# Fitting a Nanobody to a Tellurite Resistance Protein B-like Target

A lysine stands out among the leucines, isoleucines and valines of a helical site on our target, a putative tellurite resistance protein B-like protein from Thermonema. Its side chain offers a binder both a hydrocarbon stem and a charged tip. Every structure and every effect on binding described here comes from computation, not experiment.

Target sequence: MYPENLTVCMTPEEKEVLLLLEYAIFRYHGFDDNERERLENDAAAMHAQAQLEKVYAFVDDILQKTNQSEVAVFEATLRRIKEVFAQLPEERRLEYVIQVWNANKAKGYVTEIEAIAMLKVAKELGVQRGFVEYVRQKR

Starting nanobody: EVQLVESGGGLVQPGGSLRLSCAASGGTSSNYVMGWFRQAPGKEREFVAAILMDLGFPAYADSVKGRFTISADNSKNTAYLQMNSLKPEDTAVYYCAKDRGLRFADWGQGTLVTVSS

This is the structural model for those sequences.
Amino acid sequence: MYPENLTVCMTPEEKEVLLLLEYAIFRYHGFDDNERERLENDAAAMHAQAQLEKVYAFVDDILQKTNQSEVAVFEATLRRIKEVFAQLPEERRLEYVIQVWNANKAKGYVTEIEAIAMLKVAKELGVQRGFVEYVRQKR
Amino acid sequence: EVQLVESGGGLVQPGGSLRLSCAASGGTSSNYVMGWFRQAPGKEREFVAAILMDLGFPAYADSVKGRFTISADNSKNTAYLQMNSLKPEDTAVYYCAKDRGLRFADWGQGTLVTVSS
């Protein structure tokens, strides 16, 4: 569940990119019914079902144009993250990374390679220290 | 164009140690992941270890935790895999890999590790 204050302050584009990142991370080991349900519930909680439809379309378009390249999906996701999130205050950037981490953890088991992927995202946004502290405290 | 060069494979007896190296060239982003995968004959390629190069943060497959250590030398764009307490089931071709966009996309040619009496 996303914090009420953060949800109220999110632009539609921020909601879209947050859902895109969540979707990209969930796809790392495939995309099953549990992951789909979680993603759709998160979108509903943010009143962002329209943004999630745009996320699905964005990824499908890339897959079609690149003959099913998961690498191209992740590269495009990183570009969108940098375009939209990197301009935000540090505290908000950290909050978004933490929300995706929590969403990934809640779907079930988190592999160590998924944890490295989230650390890479945190590093791209300059919030790696805060993210590591968060994860360690929630042991 | 990224090129990955592995070295350090060989023949070793059970309980022995080897150190693999992987040097990356041609792509110089500071925020990237290097990893090791292995493939035994007739089996699928499997994850062994990975490291976020800039932060030195490692990850391991359960089967190698406590026996293998991955490390990084960012000044040389090189990752190392120290393999201790080797077992016959560790026999495989070991492939170095580098990520693009959270997926391992660049691959080395492989180096053979044989653990046998």

Residues are numbered sequentially along each chain, without an antibody numbering scheme. The lysine is target K120. In the starting model, the nanobody's CDR1 and CDR2 loops lie along the target stretch from E112 to Q128, while CDR3 reaches from K120 across to Y28, V71 and F74. Each trial mutates the nanobody, beginning from the best design so far.

## Trial 1: V33I

Engineered into the starting design, the V33I mutation is predicted to tighten binding. In CDR1, valine 33 touches target I116. Isoleucine keeps that contact and also reaches target K120. It has the same branched shape with an extra carbon, which probably lets it cover some of the lysine's hydrocarbon stem without giving up its nonpolar partner. V33I is carried forward.

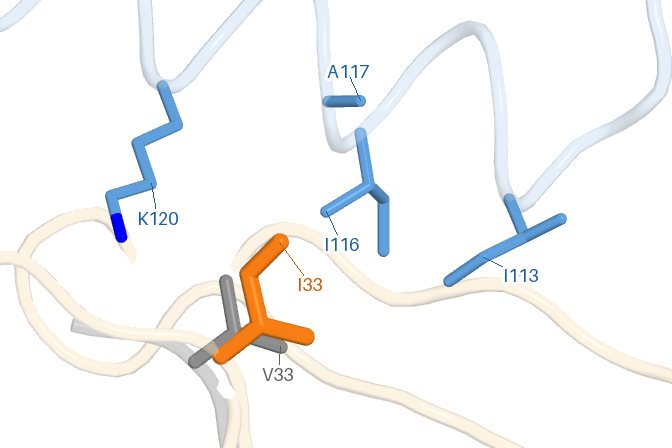
V33I beside target I113, I116, A117 and K120, with the old side chain in gray, the new one in orange and target residues in blue. Here and below, any dashes link polar atoms that lie close in one sampled model; a bond that most other predictions lack is treated as absent in the text.

## Trial 2: I33V and M34L

When I33V and M34L are modeled together, the complex is strongly destabilized. Returning to valine removes the contact of position 33 with target K120, and binder N31 and L52 also lose interactions with that lysine. Neither methionine nor leucine at position 34 makes steady contact with the target, so any effect there is likely indirect. The reversal at 33 fits trial 1, but M34L is not tested alone and its share is uncertain. Both mutations are dropped.

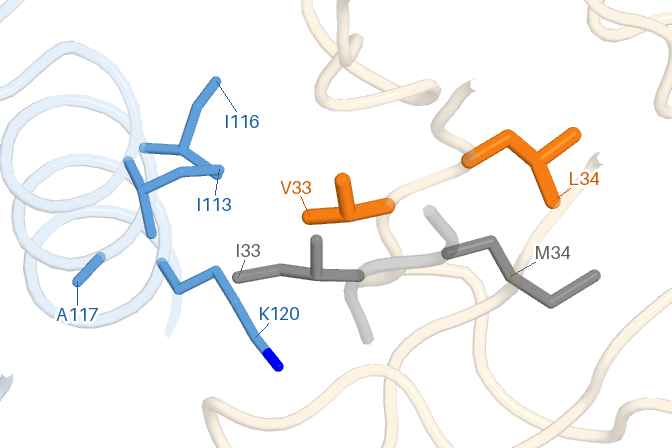
I33V and M34L, with target I113, I116, A117 and K120.

## Trial 3: N31Q

Should the binder carry N31Q, its predicted affinity falls sharply. N31, in CDR1, hydrogen bonds to target K120 and E124 and rests against K123. Glutamine keeps only the K123 contact. Since it offers the same amide group, the likely problem is length: hydrogen bonds depend on distance and angle, and an added methylene can carry the amide past its partners. N31 stays.

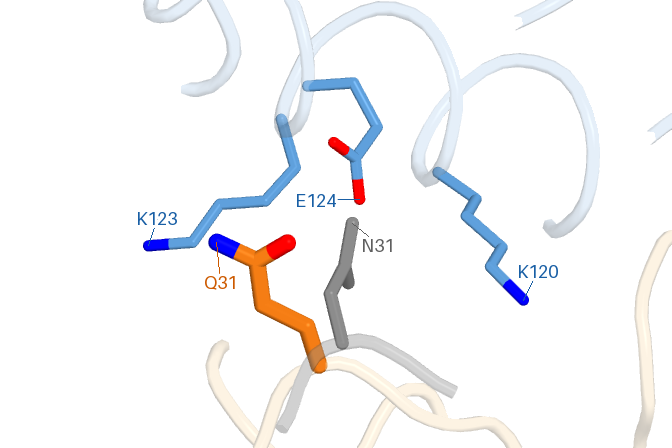
N31Q near target K120, K123 and E124.

## Trial 4: I33E and L52H

The computed effect of I33E with L52H, judged against the best design so far, is a large reduction in binding. Before the change, I33 lies against target I116 and K120, and L52, in CDR2, against L119 and K120. Afterward, the model cannot place the binder reliably. Putting charged and polar groups on this largely hydrocarbon surface is a plausible cause, though neither mutation can be singled out. The pair is discarded.

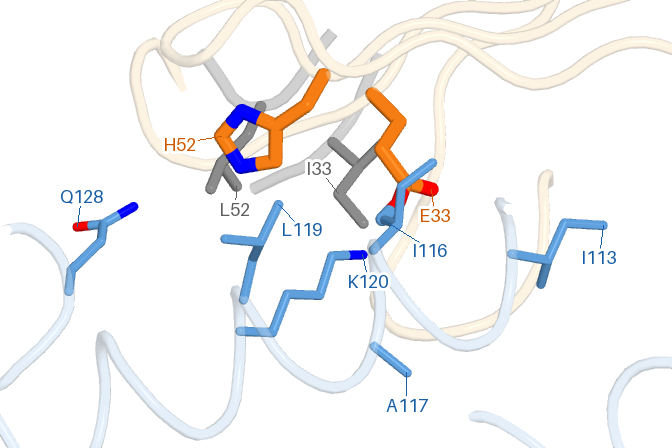
I33E and L52H among target I113, I116, A117, L119, K120 and Q128.

## Trial 5: L52D

L52D brings a large predicted loss of affinity. Aspartate still touches target L119 and forms a salt bridge with K123, but gives up leucine's contact with K120. In CDR3, binder L102 also loses its K120 contact and its backbone hydrogen bond to target Y28. A charged group must shed water to enter an interface, and the salt bridge apparently repays neither that cost nor the lost packing. Leucine is retained.

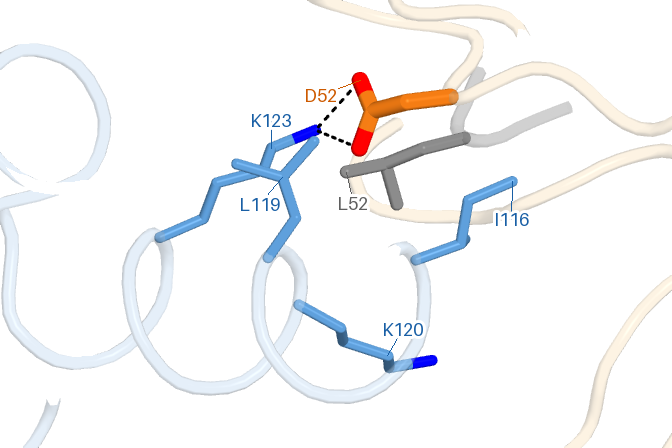
L52D with target I116, L119, K120 and K123.

## Trial 6: N31Y

With N31Y, modeled affinity is greatly diminished relative to the best design so far. Like glutamine, tyrosine touches target K123 but makes none of asparagine's hydrogen bonds to K120 and E124. Two quite different, longer side chains thus give the same result, suggesting that this position needs a polar group held close to the backbone. The mutation is not kept.

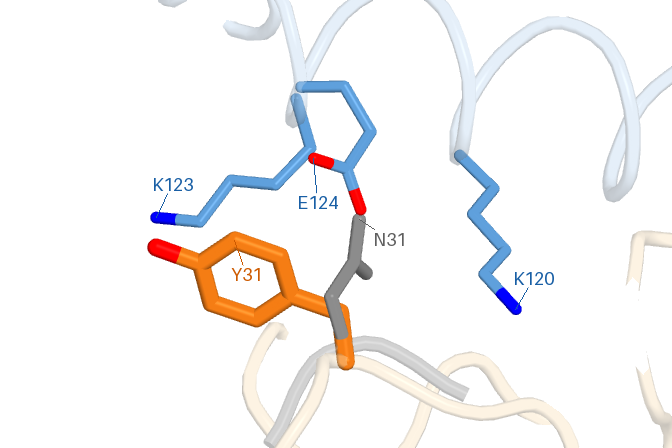
N31Y alongside target K120, K123 and E124.

## Trial 7: L55R

Introduced into the best design so far, L55R is expected to loosen binding greatly. L55, in CDR2, contacts target L119, K123 and Q128, whereas the arginine variant has no dependable bound arrangement. Arginine brings positive charge toward target K123 and nearby R129, so repulsion is a reasonable guess, although there are no new contacts to confirm it. L55R is set aside.

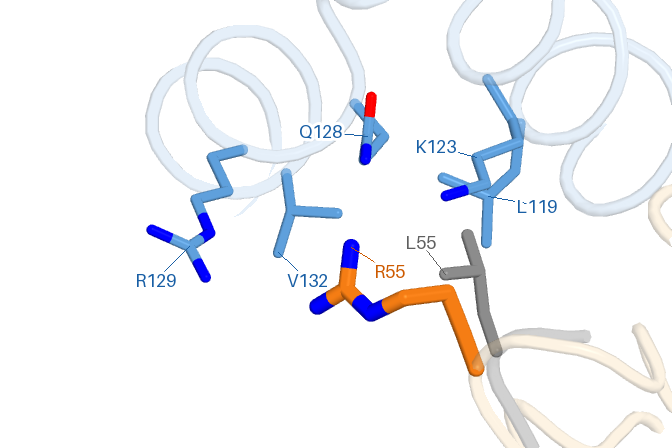
L55R and target L119, K123, Q128, R129 and V132.

## Trial 8: L52E

When L52E is modeled, the complex becomes much less stable. Glutamate behaves much as aspartate does, keeping target L119, pairing with K123 and losing K120. Binder L55 also comes away from K123, and binder R100 from target V71. Lengthening the acid does not help, which supports the inference that nonpolar packing is worth more here than a salt bridge. L52 remains.

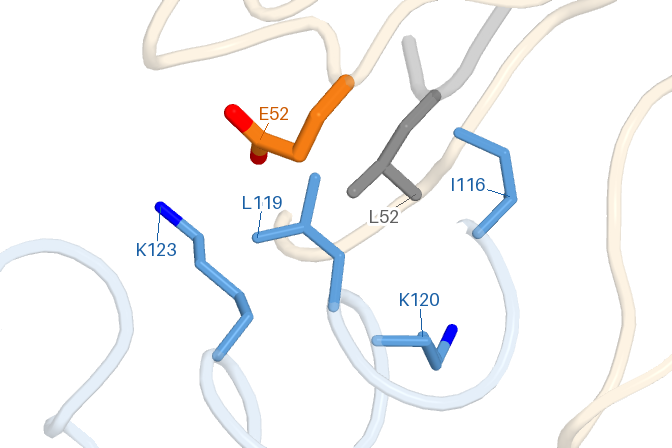
L52E next to target I116, L119, K120 and K123.

## Trial 9: L52Y

If the binder carries L52Y, its affinity is predicted to drop steeply. Where leucine fits against target L119 and K120, tyrosine leaves the placement of the whole binder uncertain. Its broad, rigid ring may be too large for the space, or its hydroxyl may lack a partner, but the model cannot show which. The mutation is dropped.

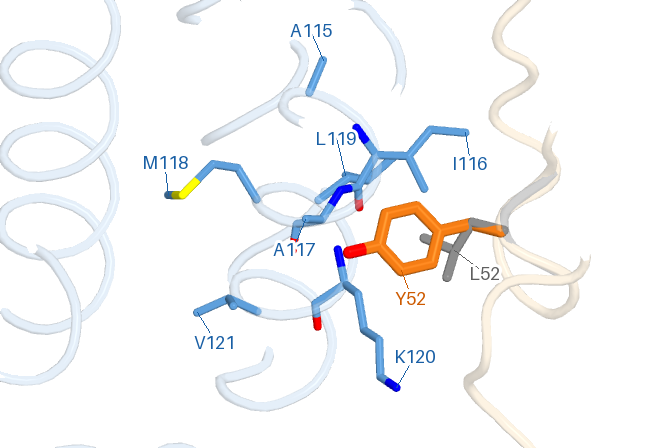
L52Y laid onto the earlier design's pose, with target residues A115 through V121.

## Trial 10: A59H

The predicted effect of A59H on binding is a large reduction. A59, in CDR2, sits against target E112 and I116, and histidine keeps only I116. The neighboring framework residue Y60 loses its backbone hydrogen bond to E112, although binder F47 gains a contact there. Farther away, N31 loses its bond to the target K120 backbone. These scattered changes suggest that the larger side chain nudges the nanobody out of its close fit. Alanine stays.

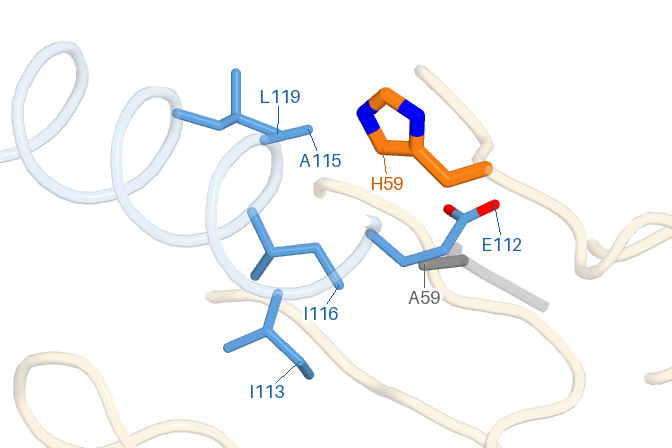
A59H facing target E112, I113, A115, I116 and L119.

## Trial 11: D54L

D54L points to a large loss of affinity in the model. D54, in CDR2, forms a salt bridge with target K123. Leucine can touch that lysine but cannot pair with its charge, and binder N31 also loses its bond to the target K120 backbone. Compare position 52, where adding an acid is unfavorable: position 54 appears better placed to serve the charged end of K123. D54 is retained.

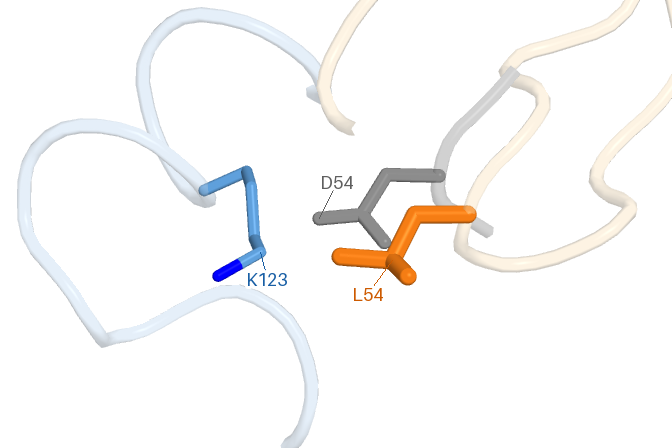
D54L beside target K123.

## Trial 12: R100I

With R100I, computed affinity is lower than that of the best design so far. In CDR3, both arginine and isoleucine touch target V71, so the direct contacts do not explain the decline. The losses appear elsewhere, as binder N31 gives up its hydrogen bonds to target K120 and binder L55 leaves K123. A small shift of the whole binder may be responsible. R100 stays.

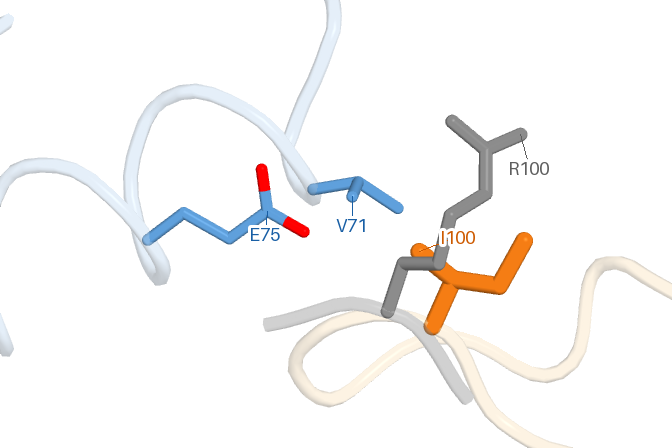
R100I with target V71 and E75.

## Trial 13: L52E and A59M

Built into the best design so far, L52E and A59M are predicted to weaken binding severely. The original leucine contacts target L119 and K120, and the alanine E112 and I116, but the double mutant yields no trustworthy model of the complex. L52E alone is already very unfavorable in trial 8. Methionine does not rescue it, and its own effect remains unknown. Neither is kept.

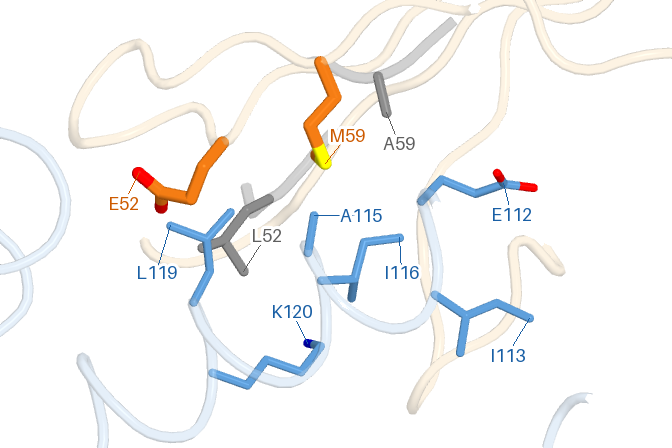
L52E and A59M amid target E112, I113, A115, I116, L119 and K120.

## Trial 14: F57L

When F57L is modeled, the complex is destabilized. Either side chain at this CDR2 position touches target L119. Elsewhere, binder R100 gains a contact with target E75, while the N31 backbone loses its bond to K120 and L55 loses K123. A flat aromatic ring may cover L119 better than leucine does, though the contacts alone do not establish this. F57L is dropped.

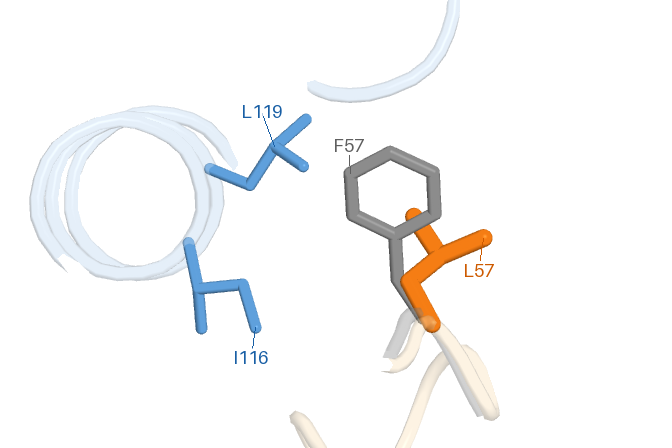
F57L near target I116 and L119.

## Trial 15: L55Y and F57Y

Should the binder carry L55Y and F57Y, its affinity is expected to rise. Y55 keeps leucine's contacts with target L119, K123 and Q128 and extends to V132, while Y57 stays on L119. The gain comes even though the backbones of binder N31 and Y60 lose hydrogen bonds to target K120 and E112, respectively. Broader aromatic coverage may outweigh those losses, but neither tyrosine can be credited separately. Both are carried forward.

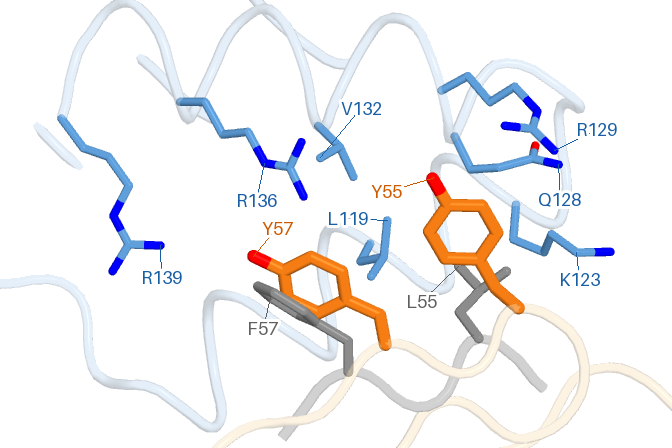
L55Y and F57Y with target L119, K123, Q128, R129, V132, R136 and R139.

## Trial 16: R103G

The modeled effect of R103G, judged against the best design so far, is a large improvement in binding. R103, in CDR3, hydrogen bonds to the backbone of target R27 and Y28 and lies against E70 and F74. Glycine makes only a backbone hydrogen bond to Y28, and neighboring L102 loses interactions with Y28 and F74. Across the interface, however, binder Y57 and A59 gain contact with target I116 as L52 leaves it, and Y60 recovers its bond to E112.

Removing a bulky side chain and freeing the backbone may let the nanobody settle more comfortably. A residue with many contacts is not necessarily the best one for its position. R103G is carried forward.

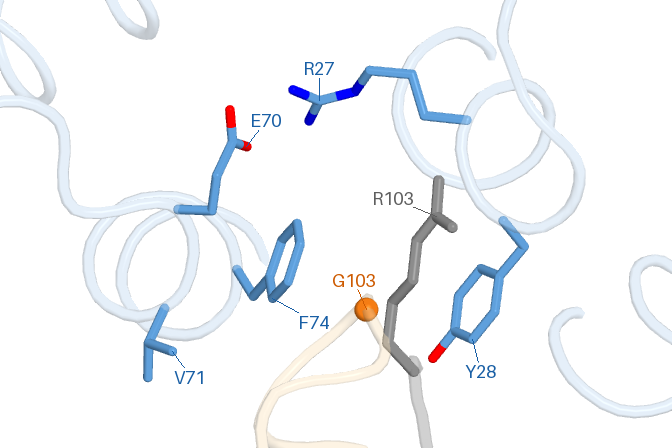
R103G with target R27, Y28, E70, V71 and F74.

## Trial 17: L52F

L52F produces a large drop in predicted affinity. Replacing the leucine that meets target L119 and K120 again leaves no credible bound arrangement. Phenylalanine is nonpolar and lacks tyrosine's hydroxyl, so ring size or shape becomes the likelier explanation for both aromatic results. Taken with the acidic variants, this suggests that position 52 is selective for shape as well as hydrophobicity. Leucine is kept.

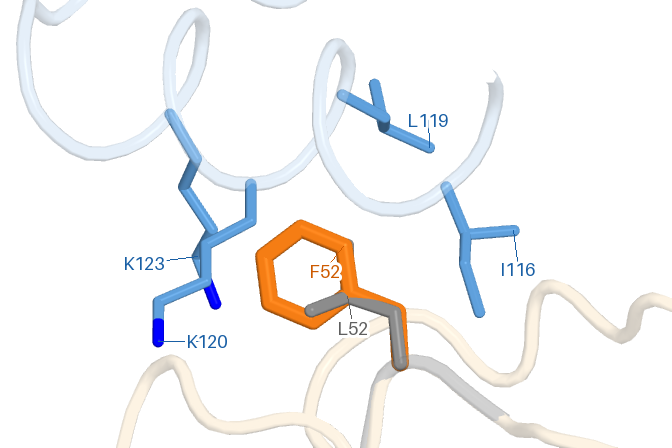
L52F laid onto the earlier design's pose, with target I116, L119, K120 and K123.

## What this target wants from a binder

The best design overall comes from trial 16 and carries V33I, L55Y, F57Y and R103G. Its interface is modeled with confidence, and it is predicted to bind much better than the starting nanobody.

Final nanobody: EVQLVESGGGLVQPGGSLRLSCAASGGTSSNYIMGWFRQAPGKEREFVAAILMDYGYPAYADSVKGRFTISADNSKNTAYLQMNSLKPEDTAVYYCAKDRGLGFADWGQGTLVTVSS

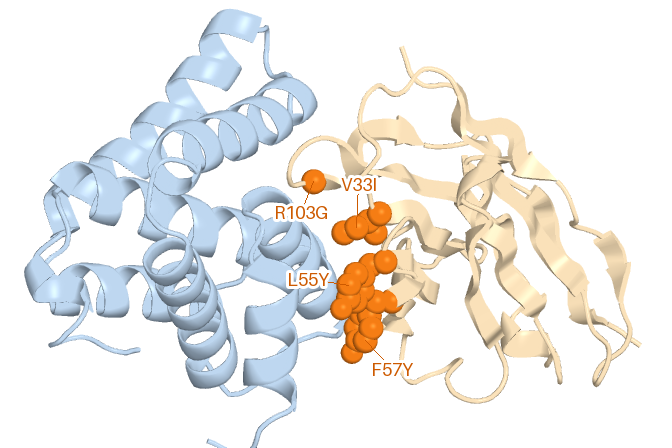
The whole final complex, with the target in pale blue, the binder in pale orange and the side chains that differ from the start as orange spheres.

The predictions favor close nonpolar packing over target I116, L119 and the stem of K120. On the binder, this means isoleucine at 33, leucine at 52 and a small residue such as alanine at 59. The tyrosine pair at 55 and 57 completes the cover of L119, although the reach of Y55 to V132 does not persist in the final model.

Around that patch, they favor precisely placed polar groups: binder N31 for the target K120 backbone and E124, and binder D54 for K123. In CDR3, arginine is preferred to isoleucine at 100, and glycine to arginine at 103. The final model also uses binder D99 to pair with K120, L102 to meet target A24, Y28, L78 and V121, and framework K65 to pair with E112, though no trial tests these positions.

The predictions disfavor longer side chains at 31, acids or aromatic rings at 52, loss of the acid at 54, arginine at 55, leucine at 57 and histidine at 59. Above all, they favor side chains that fit the surface around K120 and leave the neighboring contacts intact.